Minibinder variants against gluconokinase

The binder covered a patch of Acetobacteraceae gluconokinase made up of beta strands, a neighboring helix bearing glutamates, and a proline-rich loop. All structures were computed, and the effect of each mutation was inferred from a model's assessment of the interface rather than measured.

Target sequence: MSLNSSAFSPDHVLPAQPAAHGIAKRLIVVMGVCGSGKTTIAEGLHNELGWPWLDADTLHDTNNIAKMRDGIPLTDLDRKGWLERCHAWLKSCADKNTGGILACSALKRAYRNRLCEQDLNVQFVYLHADEGTLHTRLNARSGHFMPASQLPSQLDTLEPPQPDEPAWSLLTLHQPAEIIAEIMGLLKAKKN

Starting binder, 86 residues: MSERERLEAEAERLEEILDRVEEIFDAKRKAGQLTEEVLRALLKAYEAAYAALYPTYRKLGRTVPSERYRRFYHRLLYEYWKARKQ

Predicted complex (target, then binder):
């Protein structure tokens, strides 16, 4: 009888890697005002799920970036092209069935509706933080084109998700890892 | 009394606060008294208890609080925003 060399593997074999999570591919938009932690949470979700992610602020054109750096609030018209590009990215993720995670302020219901066009099944994650926390986070950031002076205009624009919207409202008083764990738990409970 | 027993009692106390806020919200809504001031006070109390519940659950090795608390938080945030003159 020939011995199979694999039958004599060492006793110190590491525990088996966890099986794939079994979470169905979805489109997630992490939303909230500047300073709410959207990028941190979106990147953390990417690290847990392996789904592509994008910061929607990278999709602003040069005119929008200049207005924001000058402290000039964006209008709905200014956001139209930006929202079209955000939607196109989400649509691409859906068409390729990769999942997708977009960090996007998505402040108004009309903007959220625009992102869901063409029957995209988007789950929103609304990050709420008190104003003091938002100011602290914004003042600690360097090199960002969205300065703390944008926060009042964003709070004025914000329409929190209504109860009938596909949104989870999360309290951001905890560490990012805890918020990510809560979202992962909600994703597991939402089996396809 | 053990640390686990203290954490369990704290979790129960926090859940009772969350439930009571929802009860007060419903009573004020029925009475037509969901003013901005009432909603601000309810939101403050709810957030304080809800924020403390998550670390307490983690120390007990329990999962995130039930869907009901999260959905009511969502409703409370929206009602407060609506009352702020939008």
């Amino acid at each position: 009888m020939s011995l199979n060399s694999s039958a004599f593997s060492p006793d110190h074999v590491l525990p088996a890697q966890p099986a794939a999570h079994g979470i169905a591919k979805r489109l997630i938009v992490v939303m909230g005002v500047c300073g709410s932690g959207k990028t941190t949470i979106a990147e953390g979700l990417h690290n847990e799920l392996g789904w592509p992610w994008l910061d929607a602020d990278t999709l602003h054109d040069t005119n929008n970036i200049a207005k924001m750096r000058d402290g000039i609030p964006l209008t709905d018209l200014d956001r139209k092209g930006w929202l079209e590009r955000c939607h196109a990215w989400l649509k691409s993720c859906a068409d390729k069935n990769t999942g997708g995670i977009l960090a996007c302020s998505a402040l108004k219901r009309a903007y959220r509706n625009r992102l869901c066009e063409q029957d995209l099944n988007v789950q929103f994650v609304y990050l709420h933080a008190d104003e003091g926390t938002l100011h602290t986070r914004l003042n600690a950031r360097s090199g960002h084109f969205m300065p703390a002076s944008q926060l009042p205009s964003q709070l004025d624009t914000l329409e929190p998700p209504q109860p009938d919207e596909p949104a989870w409202s999360l309290l951001t008083l905890h560490q990012p890892a805890e918020i990510i764990a809560e979202i992962m738990g909600l994703l597991k409970a939402k089996k396809n | 009394m053990s640390e686990r027993e203290r954490l369990e009692a704290e979790a129960e106390r926090l859940e009772e606060i969350l439930d009571r806020v929802e009860e007060i919200f419903d009573a004020k809504r029925k009475a037509g008294q969901l003013t901005e001031e009432v909603l601000r006070a309810l939101l403050k109390a709810y957030e304080a208890a809800y924020a403390a519940l998550y670390p307490t659950y983690r120390k007990l090795g329990r999962t995130v609080p039930s869907e009901r608390y999260r959905r009511f938080y969502h409703r409370l945030l929206y009602e407060y925003w609506k009352a702020r003159k939008q």

Each variant was made from the template, the best design up to that point, and compared with it. Below, residues numbered above 100 belong to the target and the rest to the binder.

W81K replaced a helix 3 tryptophan that lay against target Glu159 and Pro160 and hydrogen-bonded to the Leu158 backbone. Relative to the template, it made the predicted interaction far weaker. The binder could not be placed reliably, perhaps because lysine lacked the broad ring that had covered this loop.

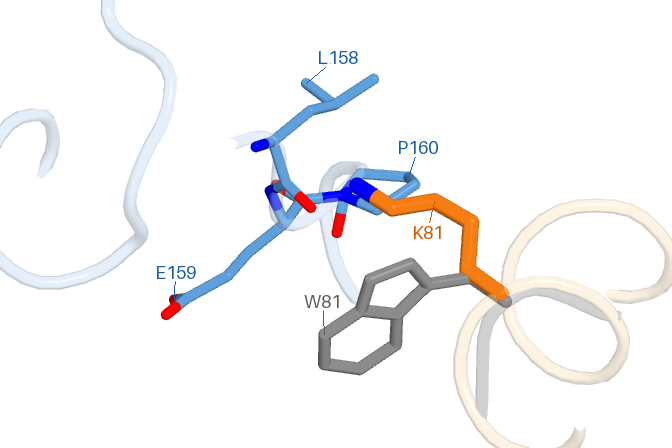
W81K laid onto the earlier pose near Leu158, Glu159 and Pro160, with the old side chain gray, the new one orange and target residues blue. These views use one predicted model apiece and draw its polar contacts as dashes; the text counts only contacts that most of the models share.

Y54R changed a helix 2 tyrosine resting on target His174 and Glu178. This form was predicted to grip the target more tightly and became the template. Arg54 made a salt bridge with Glu182 and a hydrogen bond to the Leu171 backbone, while binder Tyr73 gained contact with Leu170. A long, positive side chain probably suited the acidic helix.

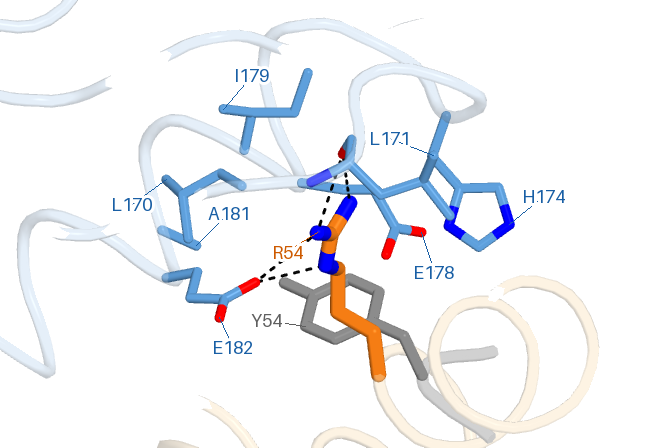
Y54R with target Leu171, His174, Glu178 and Glu182.

E47F+A52V+K85R altered Glu47, which hydrogen-bonded to target His128 and touched Leu171; Ala52, which grazed His174; and Lys85, which hydrogen-bonded to the Asp156 backbone. One would expect this variant to bind far more weakly than the template. No dependable arrangement emerged, and the loss could not be assigned to one mutation.

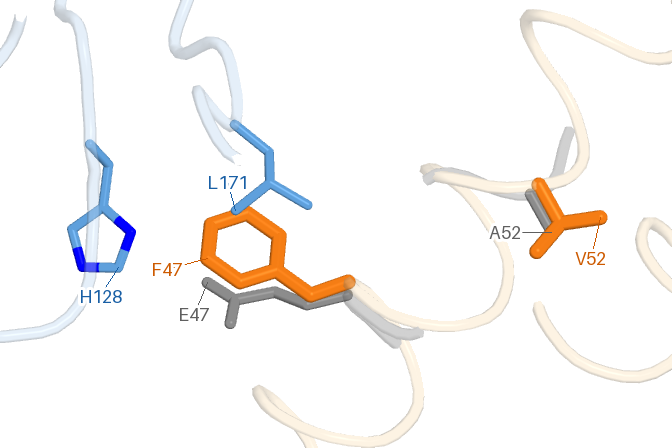
E47F and A52V laid onto the earlier pose, with target His128 and Leu171.

V64N exchanged a loop valine that sat against target Gly185 and Leu186. Following V64N, the modelled complex was less stable. Asn64 hydrogen-bonded to the Glu182 backbone, but binder Arg54 lost its bond to Leu171 and His74 its packing against Gln162 and Pro163, suggesting that the binder had shifted.

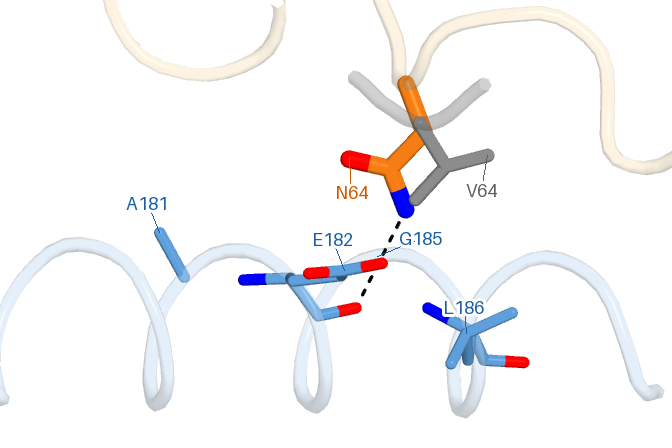
V64N beside target Glu182, Gly185 and Leu186.

Y78F removed the hydroxyl from a helix 3 tyrosine that hydrogen-bonded to target Gln162 and leaned on Gln162 and Pro163. In predicted binding, it was a step backward. Phenylalanine kept the packing but not the hydrogen bond, a loss that a new salt bridge from binder Arg84 to Glu131 apparently did not repay.

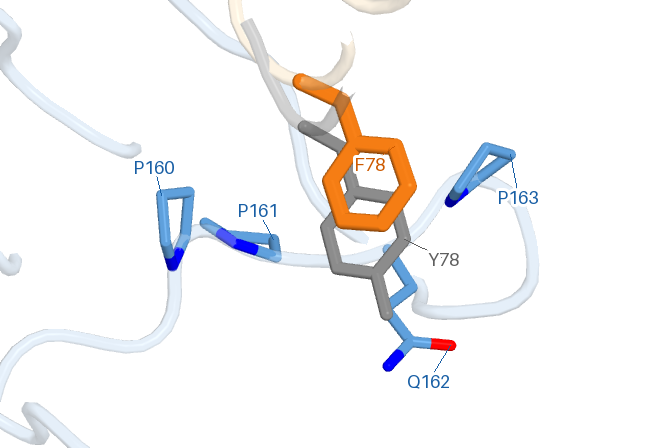
Y78F along the target loop from Pro160 to Pro163.

E67D shortened a helix 3 glutamate that had no consistent target contact. It made the computed interaction weaker than the template's. Asp67 only brushed Leu186. Elsewhere, contacts formed with His174 and Glu182, while those from Arg54 to Leu171, His74 to Pro163 and Lys85 to Asp156 disappeared. The local contacts did not explain the result.

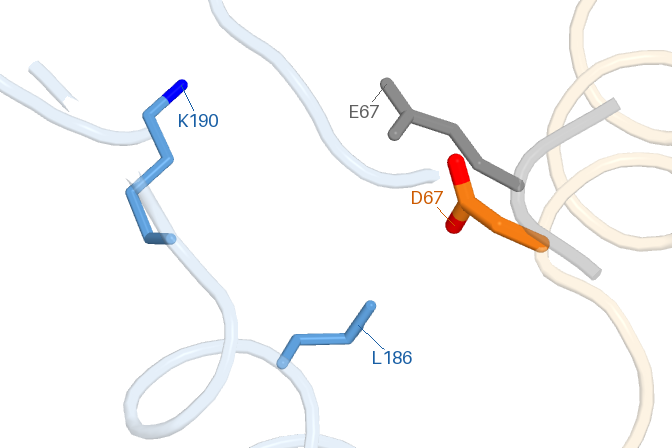
E67D with target Leu186 and Lys190.

R58N replaced a helix 2 arginine that lay against target Glu178 in a salt bridge. The R58N form was predicted to hold the target less tightly. Asparagine hardly reached Glu178, so the lost length and charge were the likely cause.

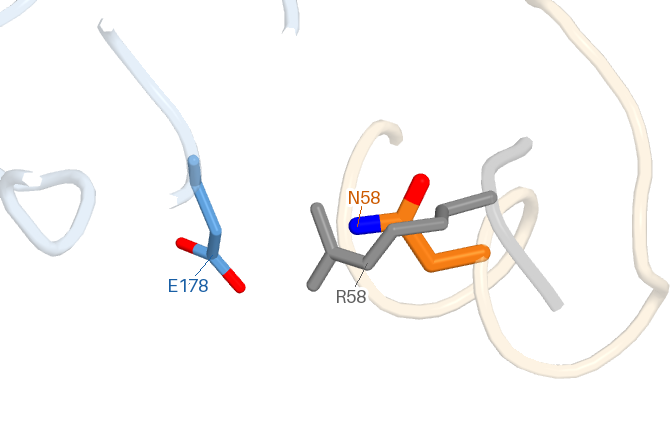
R58N with target Glu178.

V64L enlarged the loop valine touching target Gly185 and Leu186. One would expect this variant to bind far more weakly. Its placement was uncertain. Together with V64N, this suggested that the site favored valine's compact, branched shape over mere hydrophobicity.

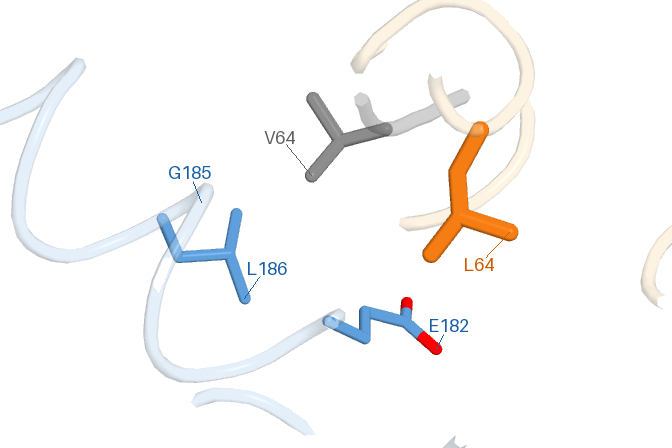
V64L with target Glu182, Gly185 and Leu186.

K85T changed the lysine near the binder's end that bonded to the target Asp156 backbone. Following K85T, the complex was predicted to be far less stable. No trustworthy binding geometry remained. Threonine may have been too short to keep the bond, though that alone hardly explained so large a loss.

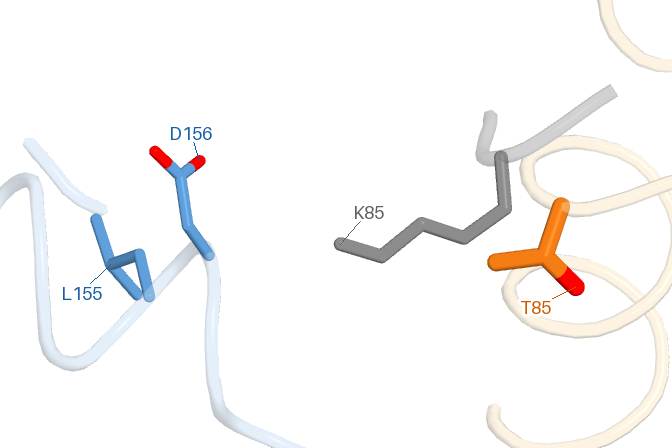
K85T with target Leu155 and Asp156.

E47Y+A52L+P55V changed three helix 2 residues: Glu47, which met target His128 and Leu171, and Ala52 and Pro55, which respectively grazed and rested on His174. In modelled binding, this was a large step backward. The binder found no well-defined position. Crowding by larger side chains was plausible, but their effects could not be separated.

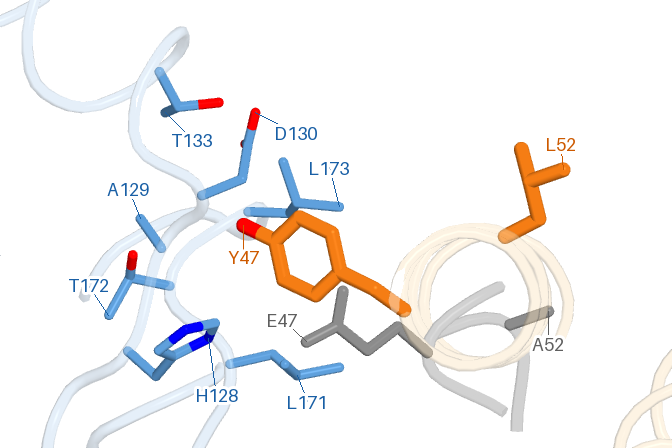
E47Y and A52L with target His128, Leu171 and Leu173.

H74T replaced a helix 3 histidine that lay across target Pro161, Gln162, Pro163 and Ser169, hydrogen-bonding to Ser169 and the backbones of the first two. It made the predicted interaction far stronger and was carried forward. Thr74 kept only the Ser169 bond, while binder Arg70 lost contact with Trp168 and Tyr78 with Pro163. The contacts did not explain the gain, although a smaller polar residue may have let the helix settle more comfortably.

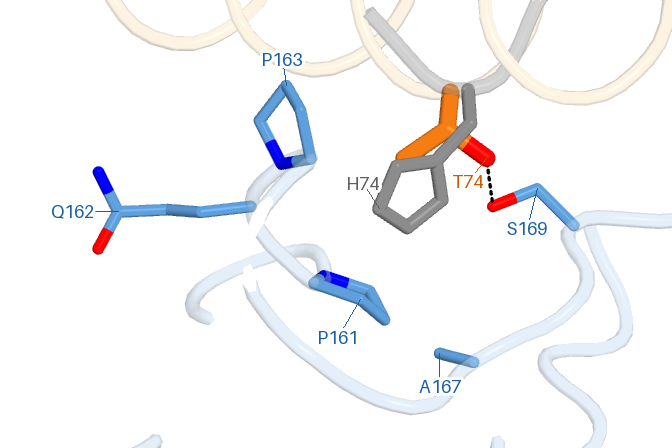
H74T with target Pro161, Gln162, Pro163 and Ser169.

E47Y+V64K+K85Y altered Glu47 at target His128 and Leu171, Val64, now against Glu182 and Leu186, and Lys85 at Asp156. This form was computed to grip far less tightly. It could not be positioned with confidence. Other single mutations at 64 and 85 had already fared poorly, so several of the changes may have contributed.

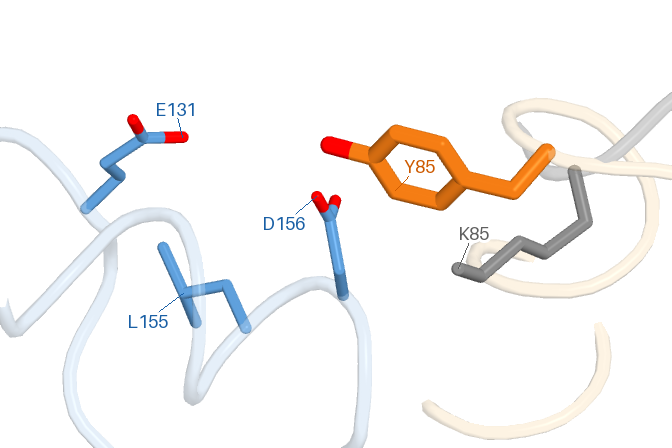
K85Y laid onto the earlier pose, with target Glu131, Leu155 and Asp156.

E47Q neutralized the glutamate that bonded to target His128 and touched Leu171. One would expect it to bind far more weakly than the template. Gln47 stayed against Leu171 but lost the hydrogen bond, and binder Arg58 lost its packing against Glu178. Since size barely changed, the carboxylate itself probably mattered.

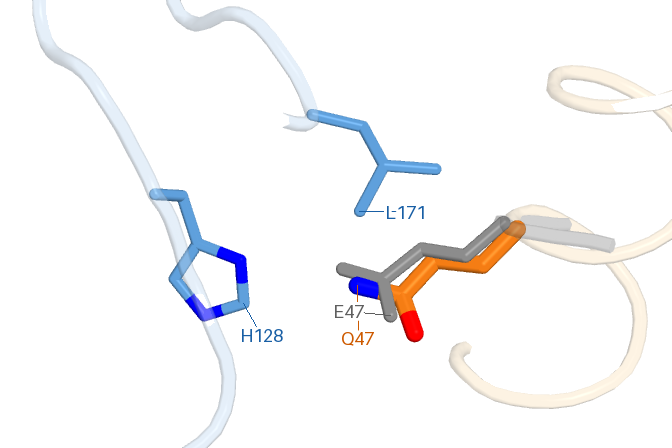
E47Q with target His128 and Leu171.

R70A trimmed a helix 3 arginine lying against target Leu186. Following R70A, the modelled complex was more stable, and this became the template. Ala70 nestled against Trp168 and made a backbone-to-backbone hydrogen bond with Ser169. Binder Glu67 bonded to Trp168 and Arg71 to the Pro163 backbone, although the Lys85 bond and Arg58 packing were lost. The small side chain likely let the helix approach the strand.

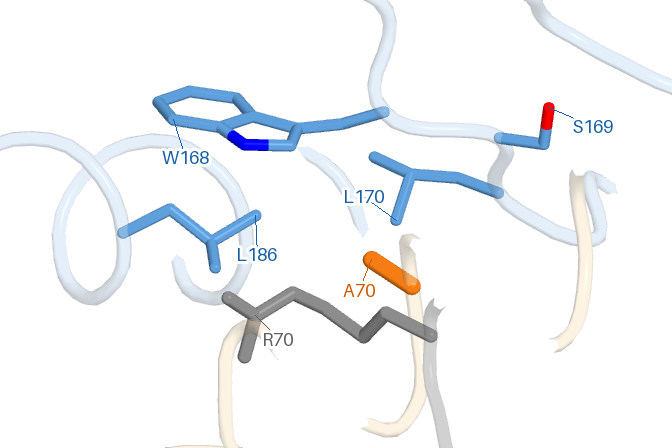
R70A with target Trp168, Ser169 and Leu186.

R54A+E67L+T74I replaced three polar residues. Arg54 had engaged target Leu171, His174 and Glu182, Glu67 had bonded to Trp168 and touched Leu186, and Thr74 had touched Pro161 and bonded to Ala167 and Ser169. In predicted binding, the variant was a large step backward. Ala54 retained His174, Leu67 retained Trp168 and Leu186, and Ile74 packed broadly, reaching Tyr126. However, the salt bridge and hydrogen bonds at these positions vanished, and nonpolar contact apparently could not replace them as a group.

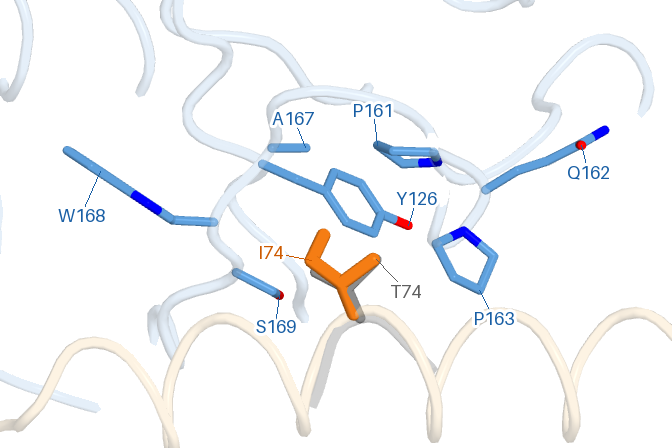
T74I with target Tyr126, Pro161, Ala167, Trp168 and Ser169.

P55E+P65V+R71K changed Pro55, which skimmed target Glu178; loop Pro65, which had no lasting contact; and Arg71, which bonded to the Pro163 backbone. Together they made the predicted interaction stronger and were kept. Val65 covered Gly185 and Leu186, and binder Thr63 met Glu182. Meanwhile Glu55 sat near the like-charged Glu178, Lys71 only grazed Ala167, Ala51 lost its backbone bond to His174, and Arg54 and Val64 lost packing against Glu182. The new loop contacts may have outweighed these costs, but no mutation was tested alone.

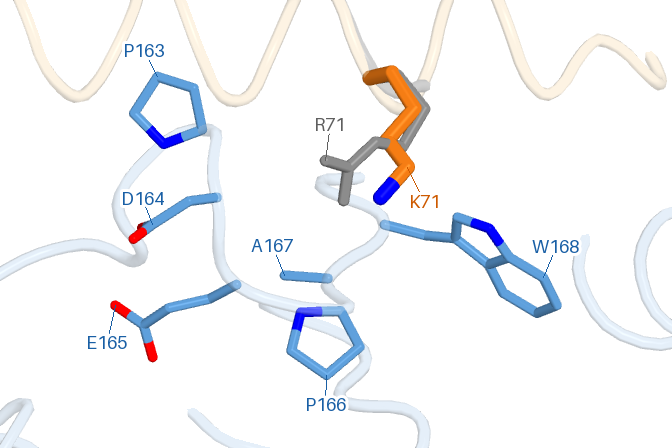
R71K with target Pro163, Ala167 and Trp168.

The best design carried Y54R+P55E+P65V+R70A+R71K+H74T. Its interface was confidently modelled, and it was predicted to bind far better than the start.

Final sequence: MSERERLEAEAERLEEILDRVEEIFDAKRKAGQLTEEVLRALLKAYEAAYAALRETYRKLGRTVVSERYAKFYTRLLYEYWKARKQ

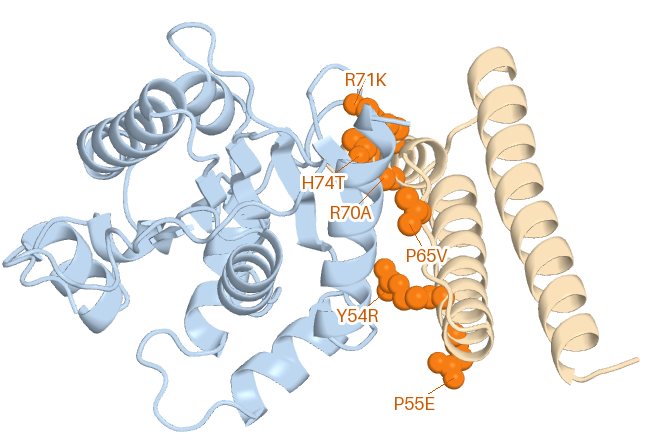
The final complex, with the target pale blue, the binder pale orange and side chains that differ from the start as orange spheres.

Along the target's acidic helix, the predictions favored arginines at binder positions 54 and 58, paired with Glu182 and Glu178, and valine at 64. Valine at 65 was supported only in combination. Along the strands, they favored small residues, alanine at 70 and a hydrogen-bonding threonine at 74, beside the packing of Tyr73 and Leu77, which were never varied. Glutamate was preferred at 67 and 47, although Glu47 no longer showed its His128 bond in the final model. The proline-rich loop was best served by tyrosine at 78 and tryptophan at 81. The predictions argued against neutralizing 47 or 58, shortening 67 or Lys85, putting leucine or asparagine at 64, and trading the polar groups at 54, 67 and 74 together for nonpolar ones.